# Substitutions in a minibinder against a tetratricopeptide repeat protein

A tyrosine, combining an aromatic ring with a polar hydroxyl, stood out on the helical surface of the target, a tetratricopeptide repeat protein from Actinomycetes.

The target sequence, possibly a single domain: MPTIYSATPVCSWRADLARAIPLYEATLSDFERVLGADHPHTLTCRNNLAYAYETAGDLGRAIPLFEATLAERERVLGPDHPSTLTSRNNLACAYRAAGDLSRAIPLYEATVSDCERVLGLHHPTTQVVQENLKAAIRRTQPGQRGRVDG

The starting minibinder, 91 residues long: MKKKKMTREEAIKELKELVKKLEKYIKNPEILKKLEKKFPGPVKWIRKRKNPDVAFFKIFAFILLNDLLASGSEETKKPIDIIMKVLKEYE

Modelled complex:
């Protein structure tokens, strides 16, 4: 089952995820060789490696992996598949973490719209993406912290 | 630095031993139940493969690692270390 990530940091095992990066890297090569690049387990491995890079603060490595995972899931499963919608949210979270709200917000908006249509307004996935979008929008608004410089 | 080959029976044996090592450190019965439920699938998958490779063992050990990381429980820290050590032996 694919993991949907909140914009709120996951805290209790960050050091363990960073320690796991070299193993994820080596194992991804094995998954690609044995199962193929588009196999669901290979895509899960790539997603988890991207998340580990993001947690370690290496967005330069995280973002391309999230983009690649999304592209493959769109091709193999289609744009409306729950795993594809999860990948869209994860990529938007990475853009937000990089401060790239100009890419994060449109991606969140499109994903919320598709989650509402496909999964329903009250589905837990839809609610997570809605909250992530709200948080991203709040970061763009002037006076959010009660003052505006420059 | 040799790439290890494993027979089908050796891969199944290594999976059984790995699960037994992890069970020593996991006291939560719900986590133990999840481990037990996942084990028969890997055995069936290995038996269907004509030319099993150490990568099949690594793939299932890695799936176990992901489940333990997702649990977030303190009792899984030693099992995580064990799996990481085992996976490094086959790098």
């Amino acid at each position: 089952m694919p993991t949907i990530y909140s914009a709120t940091p996951v805290c209790s095992w960050r050091a363990d995820l960073a320690r796991a990066i070299p193993l994820y890297e080596a194992t991804l090569s094995d998954f690609e060789r044995v199962l193929g690049a588009d196999h669901p387990h290979t895509l899960t491995c790539r997603n988890n490696l991207a998340y580990a890079y993001e947690t370690a603060g290496d967005l330069g490595r995280a973002i391309p992996l999230f983009e690649a995972t999304l592209a493959e899931r769109e091709r193999v499963l289609g744009p409306d598949h729950p795993s594809t919608l999860t990948s869209r949210n994860n990529l938007a979270c990475a853009y937000r973490a990089a401060g790239d709200l100009s890419r994060a917000i449109p991606l969140y908006e499109a994903t919320v719209s598709d989650c509402e249509r496909v999964l329903g307004l009250h589905h837990p996935t839809t609610q997570v993406v809605q909250e992530n979008l709200k948080a991203a929008i709040r970061r763009t608004q002037p006076g959010q912290r009660g003052r505006v410089d420059g | 630095m040799k790439k290890k080959k494993m027979t089908r029976e050796e891969a199944i044996k290594e999976l059984k031993e790995l699960v037994k090592k992890l069970e020593k450190y996991i006291k939560n019965p719900e986590i133990l139940k999840k481990l037990e439920k996942k084990f028969p699938g890997p055995v069936k998958w290995i038996r269907k493969r004509k030319n099993p490779d150490v990568a099949f063992f690594k793939i299932f050990a890695f799936i176990l690692l992901n489940d333990l990381l997702a649990s977030g429980s303190e009792e899984t820290k030693k099992p995580i270390d064990i799996i990481m050590k085992v996976l490094k032996e086959y790098e």

Every structure and outcome here was a computed prediction, not a laboratory measurement. Each variant was built on, and compared with, the incumbent, the best design up to that point.

## Tyrosine in place of Asp53, leucine in place of Gly72

Computed binding went down with these two loop substitutions. They removed a charge and a flexible glycine, but neither the start nor the variant docked convincingly, so contacts offered no explanation.

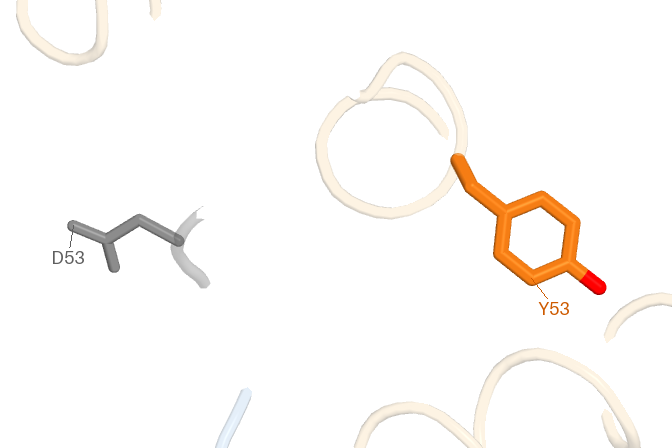
Tyrosine (orange) in place of Asp53 (gray), with no target residue (blue in other close-ups) near enough to draw. Only one of the repeated predictions is pictured each time, with dashes for its possible hydrogen bonds; the description keeps to bonds found in a majority of the models.

## Methionine in place of Phe56, tyrosine of Phe62, valine of Ile63, tyrosine of Leu69

The calculation disfavored this variant. The binder's third helix gained two hydroxyls and a different shape, yet its placement stayed uncertain.

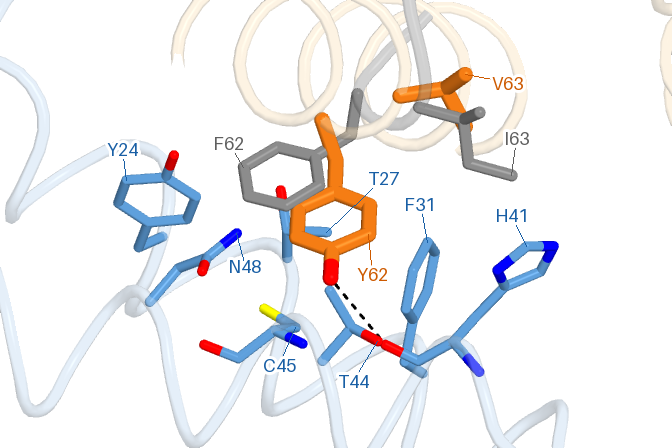
Tyrosine in place of Phe62 and valine of Ile63, near target Tyr24, Phe31 and His41.

## Glutamine in place of Ala55, leucine of Phe62, threonine of Ile80, asparagine of Lys88

This set was inferior to the start by the score. It removed nonpolar bulk from the third and fourth helices, and no reliable interface emerged.

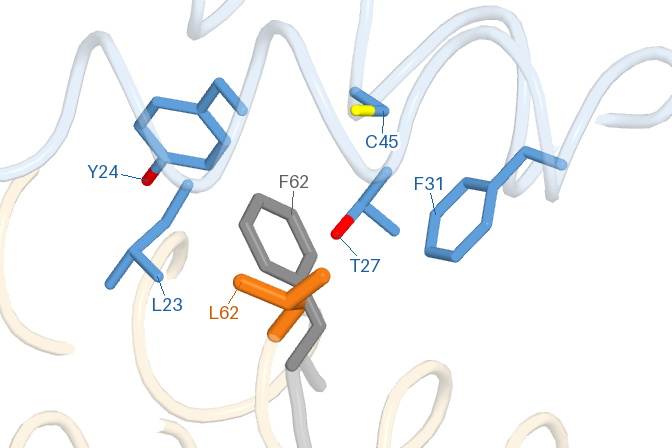
Leucine in place of Phe62, near target Leu23, Tyr24 and Phe31.

## Glutamate in place of Asp53, tryptophan in place of Phe62

Computed binding fell again. A longer acid in the loop and a larger ring on the third helix left the docking unresolved.

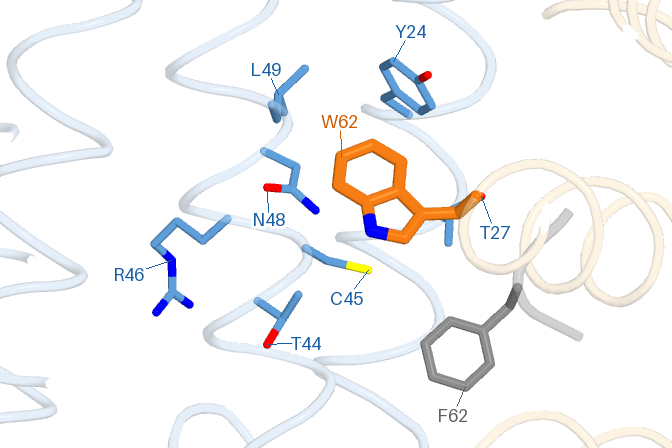
Tryptophan in place of Phe62, near target Tyr24, Thr27 and Asn48.

## Glutamine in place of Ile59, methionine of Phe62, serine of Asn66, arginine of Lys88

This combination was disfavored by the calculation. Three substitutions lay in the third helix and one in the fourth; without trustworthy contacts, none could be singled out.

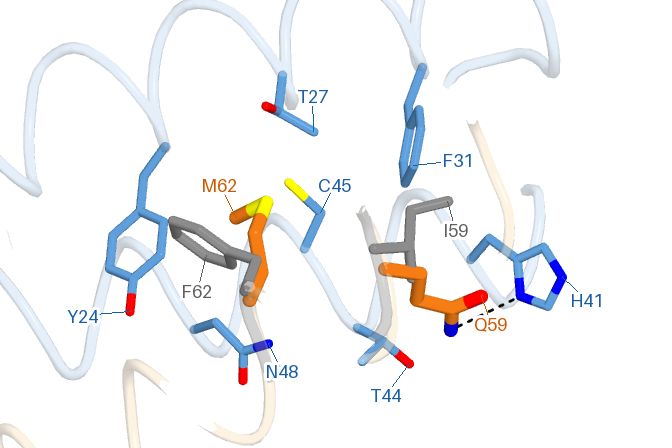
Methionine in place of Phe62 and glutamine of Ile59, near target Tyr24, Thr27 and Phe31.

## Tyrosine in place of Lys58, histidine of Phe62, arginine of Ala70, tryptophan of Lys88

The variant was inferior by the score, and the start remained the incumbent. Redistributing rings and positive charges along the third and fourth helices produced no credible complex.

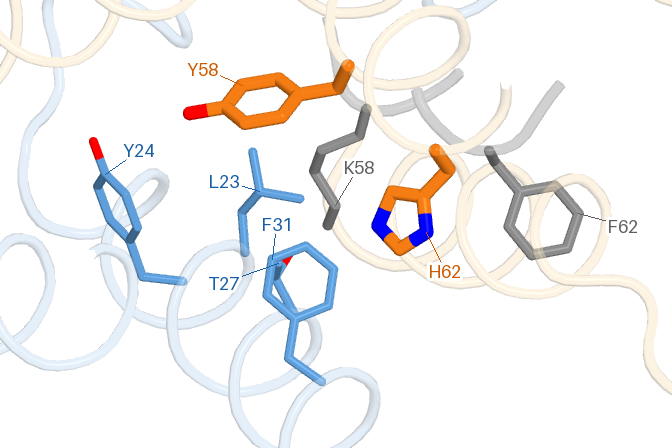
Histidine in place of Phe62 and tyrosine of Lys58, near target Leu23, Tyr24 and Phe31.

## Lysine in place of Met1, phenylalanine in place of Pro42

Computed binding went up, and both substitutions were carried forward. The binder now had a defined position, although neither new residue touched the target consistently. Proline lacks the backbone NH that helices use for hydrogen bonding, so its removal may have steadied the second helix, but that change was never separated from the terminal one.

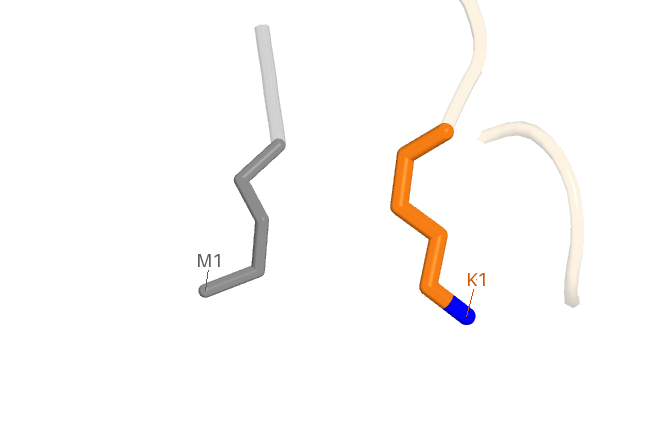
Lysine in place of Met1, with no target residue close enough to show.

## Alanine in place of Leu65, phenylalanine in place of Leu69

The calculation strongly disfavored this pair. Both leucines, on the third helix, had only grazed target Tyr24, yet confident docking was lost. Such slight contacts hardly explained the result; the binder's own packing may have suffered.

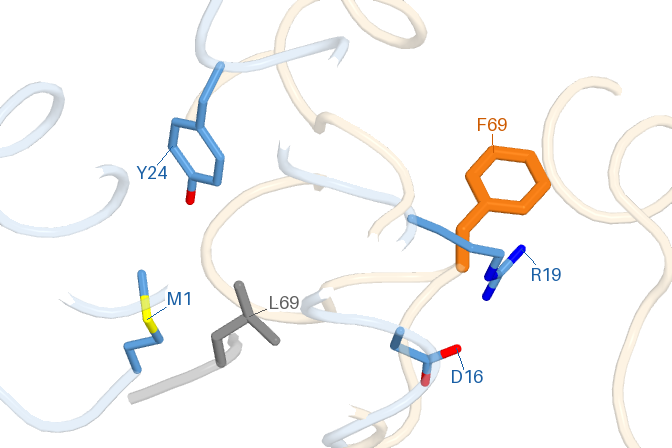
Phenylalanine in place of Leu69, overlaid on the incumbent's pose near target Asp16, Arg19 and Tyr24.

## Tyrosine in place of Leu65, valine in place of Leu87

Computed binding dropped steeply. Binder Leu65 had brushed target Tyr24, while Leu87, on the fourth helix, had rested against target Leu23. The variant had no dependable placement. Valine may have been too short, or tyrosine too bulky.

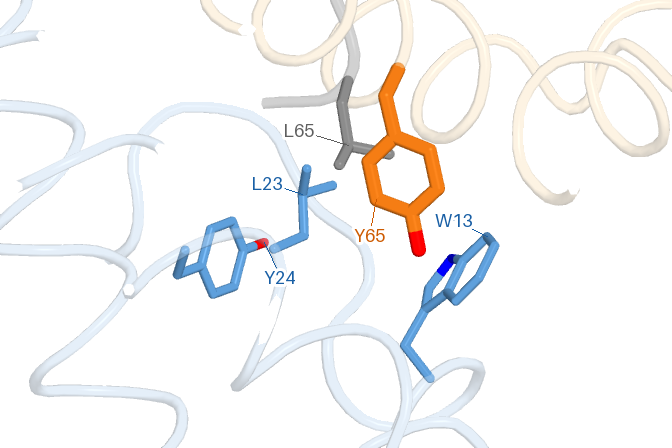
Tyrosine in place of Leu65, near target Trp13, Leu23 and Tyr24.

## Arginine in place of Lys16, tyrosine of Phe56, valine of Ile59, methionine of Glu91

Superior by the score, this variant became the incumbent. On the third helix, Val59 kept isoleucine's contacts with target Phe31, Val34 and Leu35 and added Asp30, while binder Tyr56 lay against target Val34 as phenylalanine had. The terminal Met91 covered target Pro22 as well as Leu23, a nonpolar patch that plausibly suited it better than glutamate.

Position 16, in the binder's first helix, made no lasting contact before or after. Elsewhere, binder Ile63 gained contact with target Phe31, and the binder's Leu69 formed a backbone hydrogen bond with target Trp13. No single substitution could take the credit.

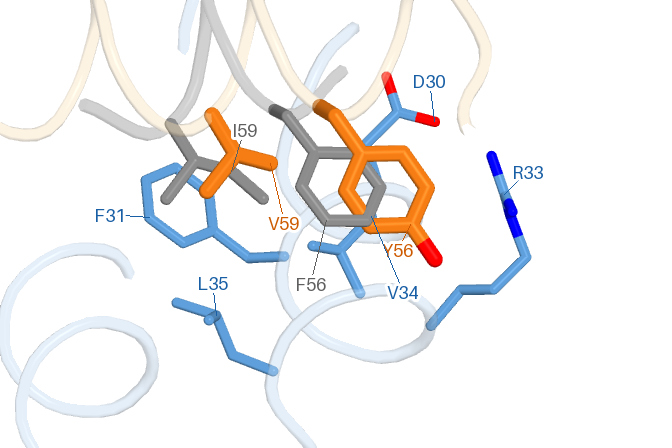
Valine in place of Ile59 and tyrosine of Phe56, near target Asp30, Phe31, Val34 and Leu35.

## Tyrosine in place of Trp45, valine of Phe62, serine of Asn66, arginine of Lys77

The calculation favored this set, and all four were kept. On the second helix, Trp45 had leaned on target Val34 and Leu35; tyrosine retained the Leu35 contact and hydrogen-bonded to the Val34 backbone. On the third, Val62 still met target Tyr24, Thr27 and Phe31 but gave up Leu23.

Binder Ser66 preserved asparagine's hydrogen bonds to target Tyr24 and Asn48 while shedding its packing against Tyr24 and Thr44. Arg77, on the fourth helix, only skimmed target Ser12 and Asp16, like the lysine. The new hydrogen bond, or an easier fit for smaller side chains, may have driven the gain.

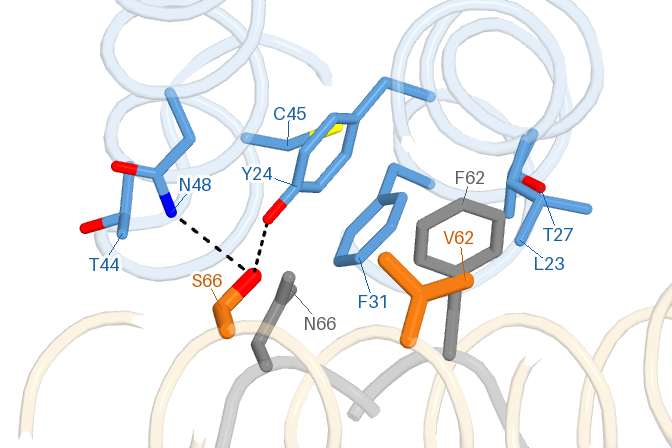
Valine in place of Phe62 and serine of Asn66, near target Tyr24, Thr27, Phe31 and Asn48.

## Lysine in place of Ala55, leucine in place of Gly72

Computed binding went down sharply, and the docking became uncertain. Ala55, on the third helix, had sat against target Asp30, perhaps leaving no room for lysine despite its complementary charge. Binder Gly72 had lightly touched target Trp13, and its loop may have needed glycine's flexibility.

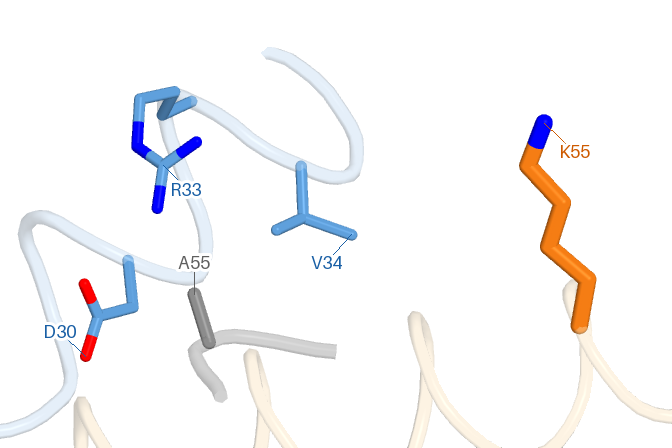
Lysine in place of Ala55, overlaid on the incumbent's pose near target Asp30, Arg33 and Val34.

## Glutamine in place of Leu65, alanine in place of Ser73

This pair was far inferior by the score and could not be placed reliably. Binder Leu65 had just reached target Ala20 and Leu23, and the loop residue Ser73 had no steady partner, so contacts explained little. Polar glutamine may have disturbed nonpolar packing around the third helix.

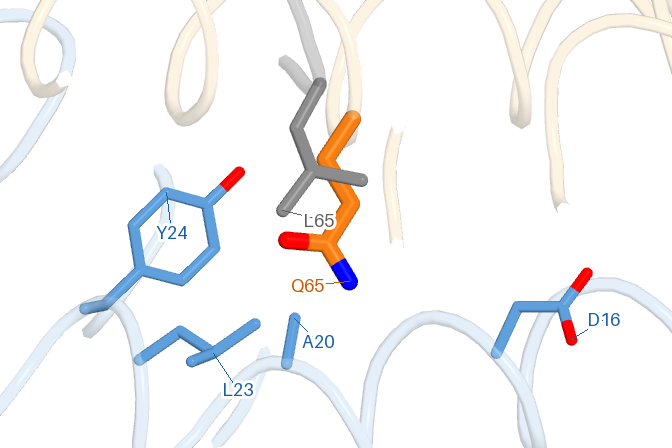
Glutamine in place of Leu65, overlaid on the incumbent's pose near target Ala20, Leu23 and Tyr24.

## Leucine in place of Asp53, threonine of Ala55, isoleucine of Val59, phenylalanine of Ile63

The variant was heavily disfavored by the calculation and lost its defined interface. Leucine could not reproduce the salt bridge from binder Asp53 to target Arg33. The other substitutions enlarged side chains already pressed against target Asp30, Phe31, Val34, Leu35 or His41, suggesting crowding, although earlier incumbents had accommodated Ile59.

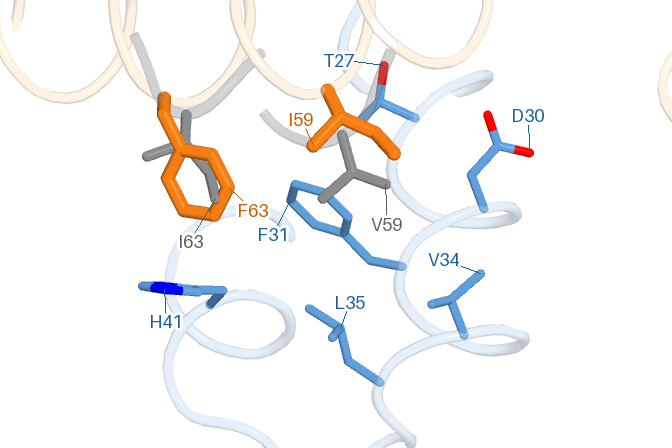
Isoleucine in place of Val59 and phenylalanine of Ile63, near target Phe31, Val34, Leu35 and His41.

## Phenylalanine in place of Lys38, glutamate of Leu69, arginine of Ala70, histidine of Leu87

Computed binding fell a long way, leaving no convincing pose. Binder Leu69 had lain against target Asp16 and Leu17, where glutamate would probably be repelled, and histidine offered target Leu23 a more polar partner than binder Leu87 had. Binder Lys38 and Ala70 had made only marginal contact with target His41 and Thr3, respectively.

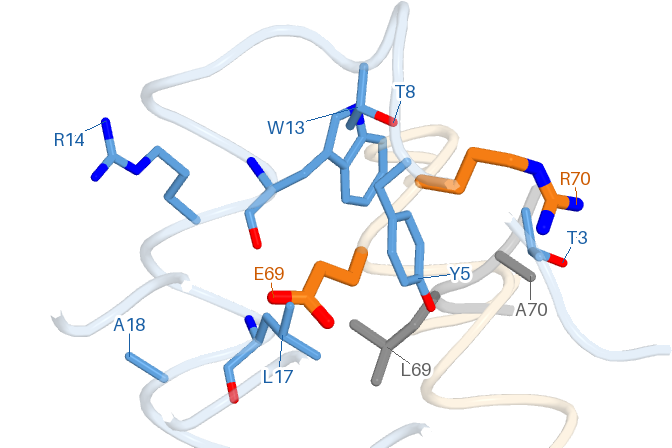
Glutamate in place of Leu69 and arginine of Ala70, overlaid on the incumbent's pose near target Thr3, Trp13 and Leu17.

## Methionine in place of Ile63, phenylalanine of Leu69, leucine of Ile80, phenylalanine of Leu87

By the score, this variant was far inferior. All four positions kept their partners, and binder Phe69 added target Trp13, binder Leu80 added target Arg19 and Ala20, and binder Val62 reached target Leu23. However, binder Tyr45 lost its hydrogen bond to target Val34 and its contact with Leu35, and binder Val59 also left that valine. Extra bulk may have levered one end of the interface away.

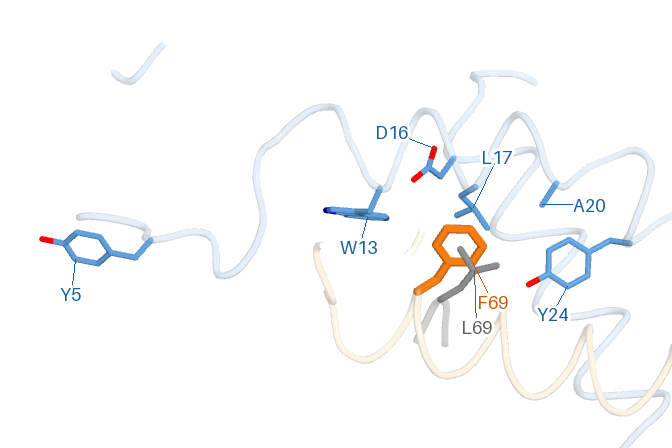
Phenylalanine in place of Leu69, near target Trp13, Asp16 and Leu17.

## The resulting design and the target's preferences

The best design was the eleventh variant, far superior to the start by the score, with a confidently predicted interface. It had acquired Lys1, Arg16, Phe42, Tyr45, Tyr56, Val59, Val62, Ser66, Arg77 and Met91.

Its sequence: KKKKKMTREEAIKELRELVKKLEKYIKNPEILKKLEKKFPGFVKYIRKRKNPDVAYFKVFAVILLSDLLASGSEETRKPIDIIMKVLKEYM

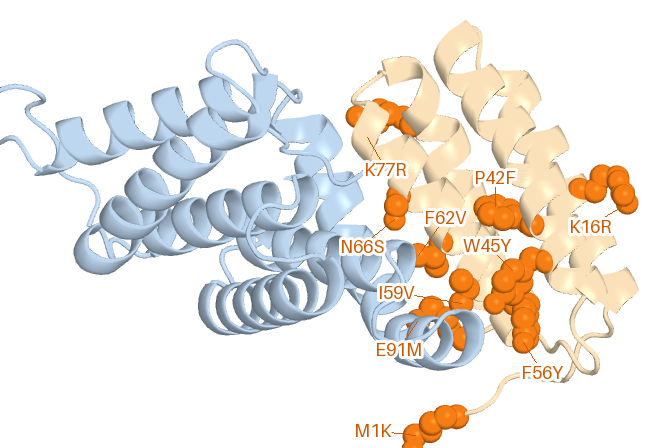
The final complex, with the target pale blue, the binder pale orange and side chains changed from the start as orange spheres.

The predictions favored compact nonpolar side chains along the binder's third helix: Ala55 against target Asp30, and binder Val59, Val62 and Ile63 around target Phe31. A small polar residue at binder position 66 hydrogen-bonded to target Tyr24 and Asn48. At one end, the binder's aromatic Tyr45 and Tyr56 held target Val34, by a backbone hydrogen bond and by packing respectively.

Nonaromatic hydrophobic residues at binder positions 69, 80, 84, 87 and 91 covered the target helix from Asp16 to Ala26, the last three converging on Leu23. Binder Asp53, Lys58 and Asp81 formed salt bridges with target Arg33, Asp30 and Arg19 respectively, although the last acid also lay near target Asp16.

The calculation disfavored variants that enlarged binder Ala55 or Ile63, or replaced Asp53, Leu65, Leu69, Gly72 or Leu87, and confident docking appeared only in designs without Pro42. Since substitutions always came in groups, these preferences remained inferences. Overall, the predictions favored a close fit with matched polar partners over added bulk.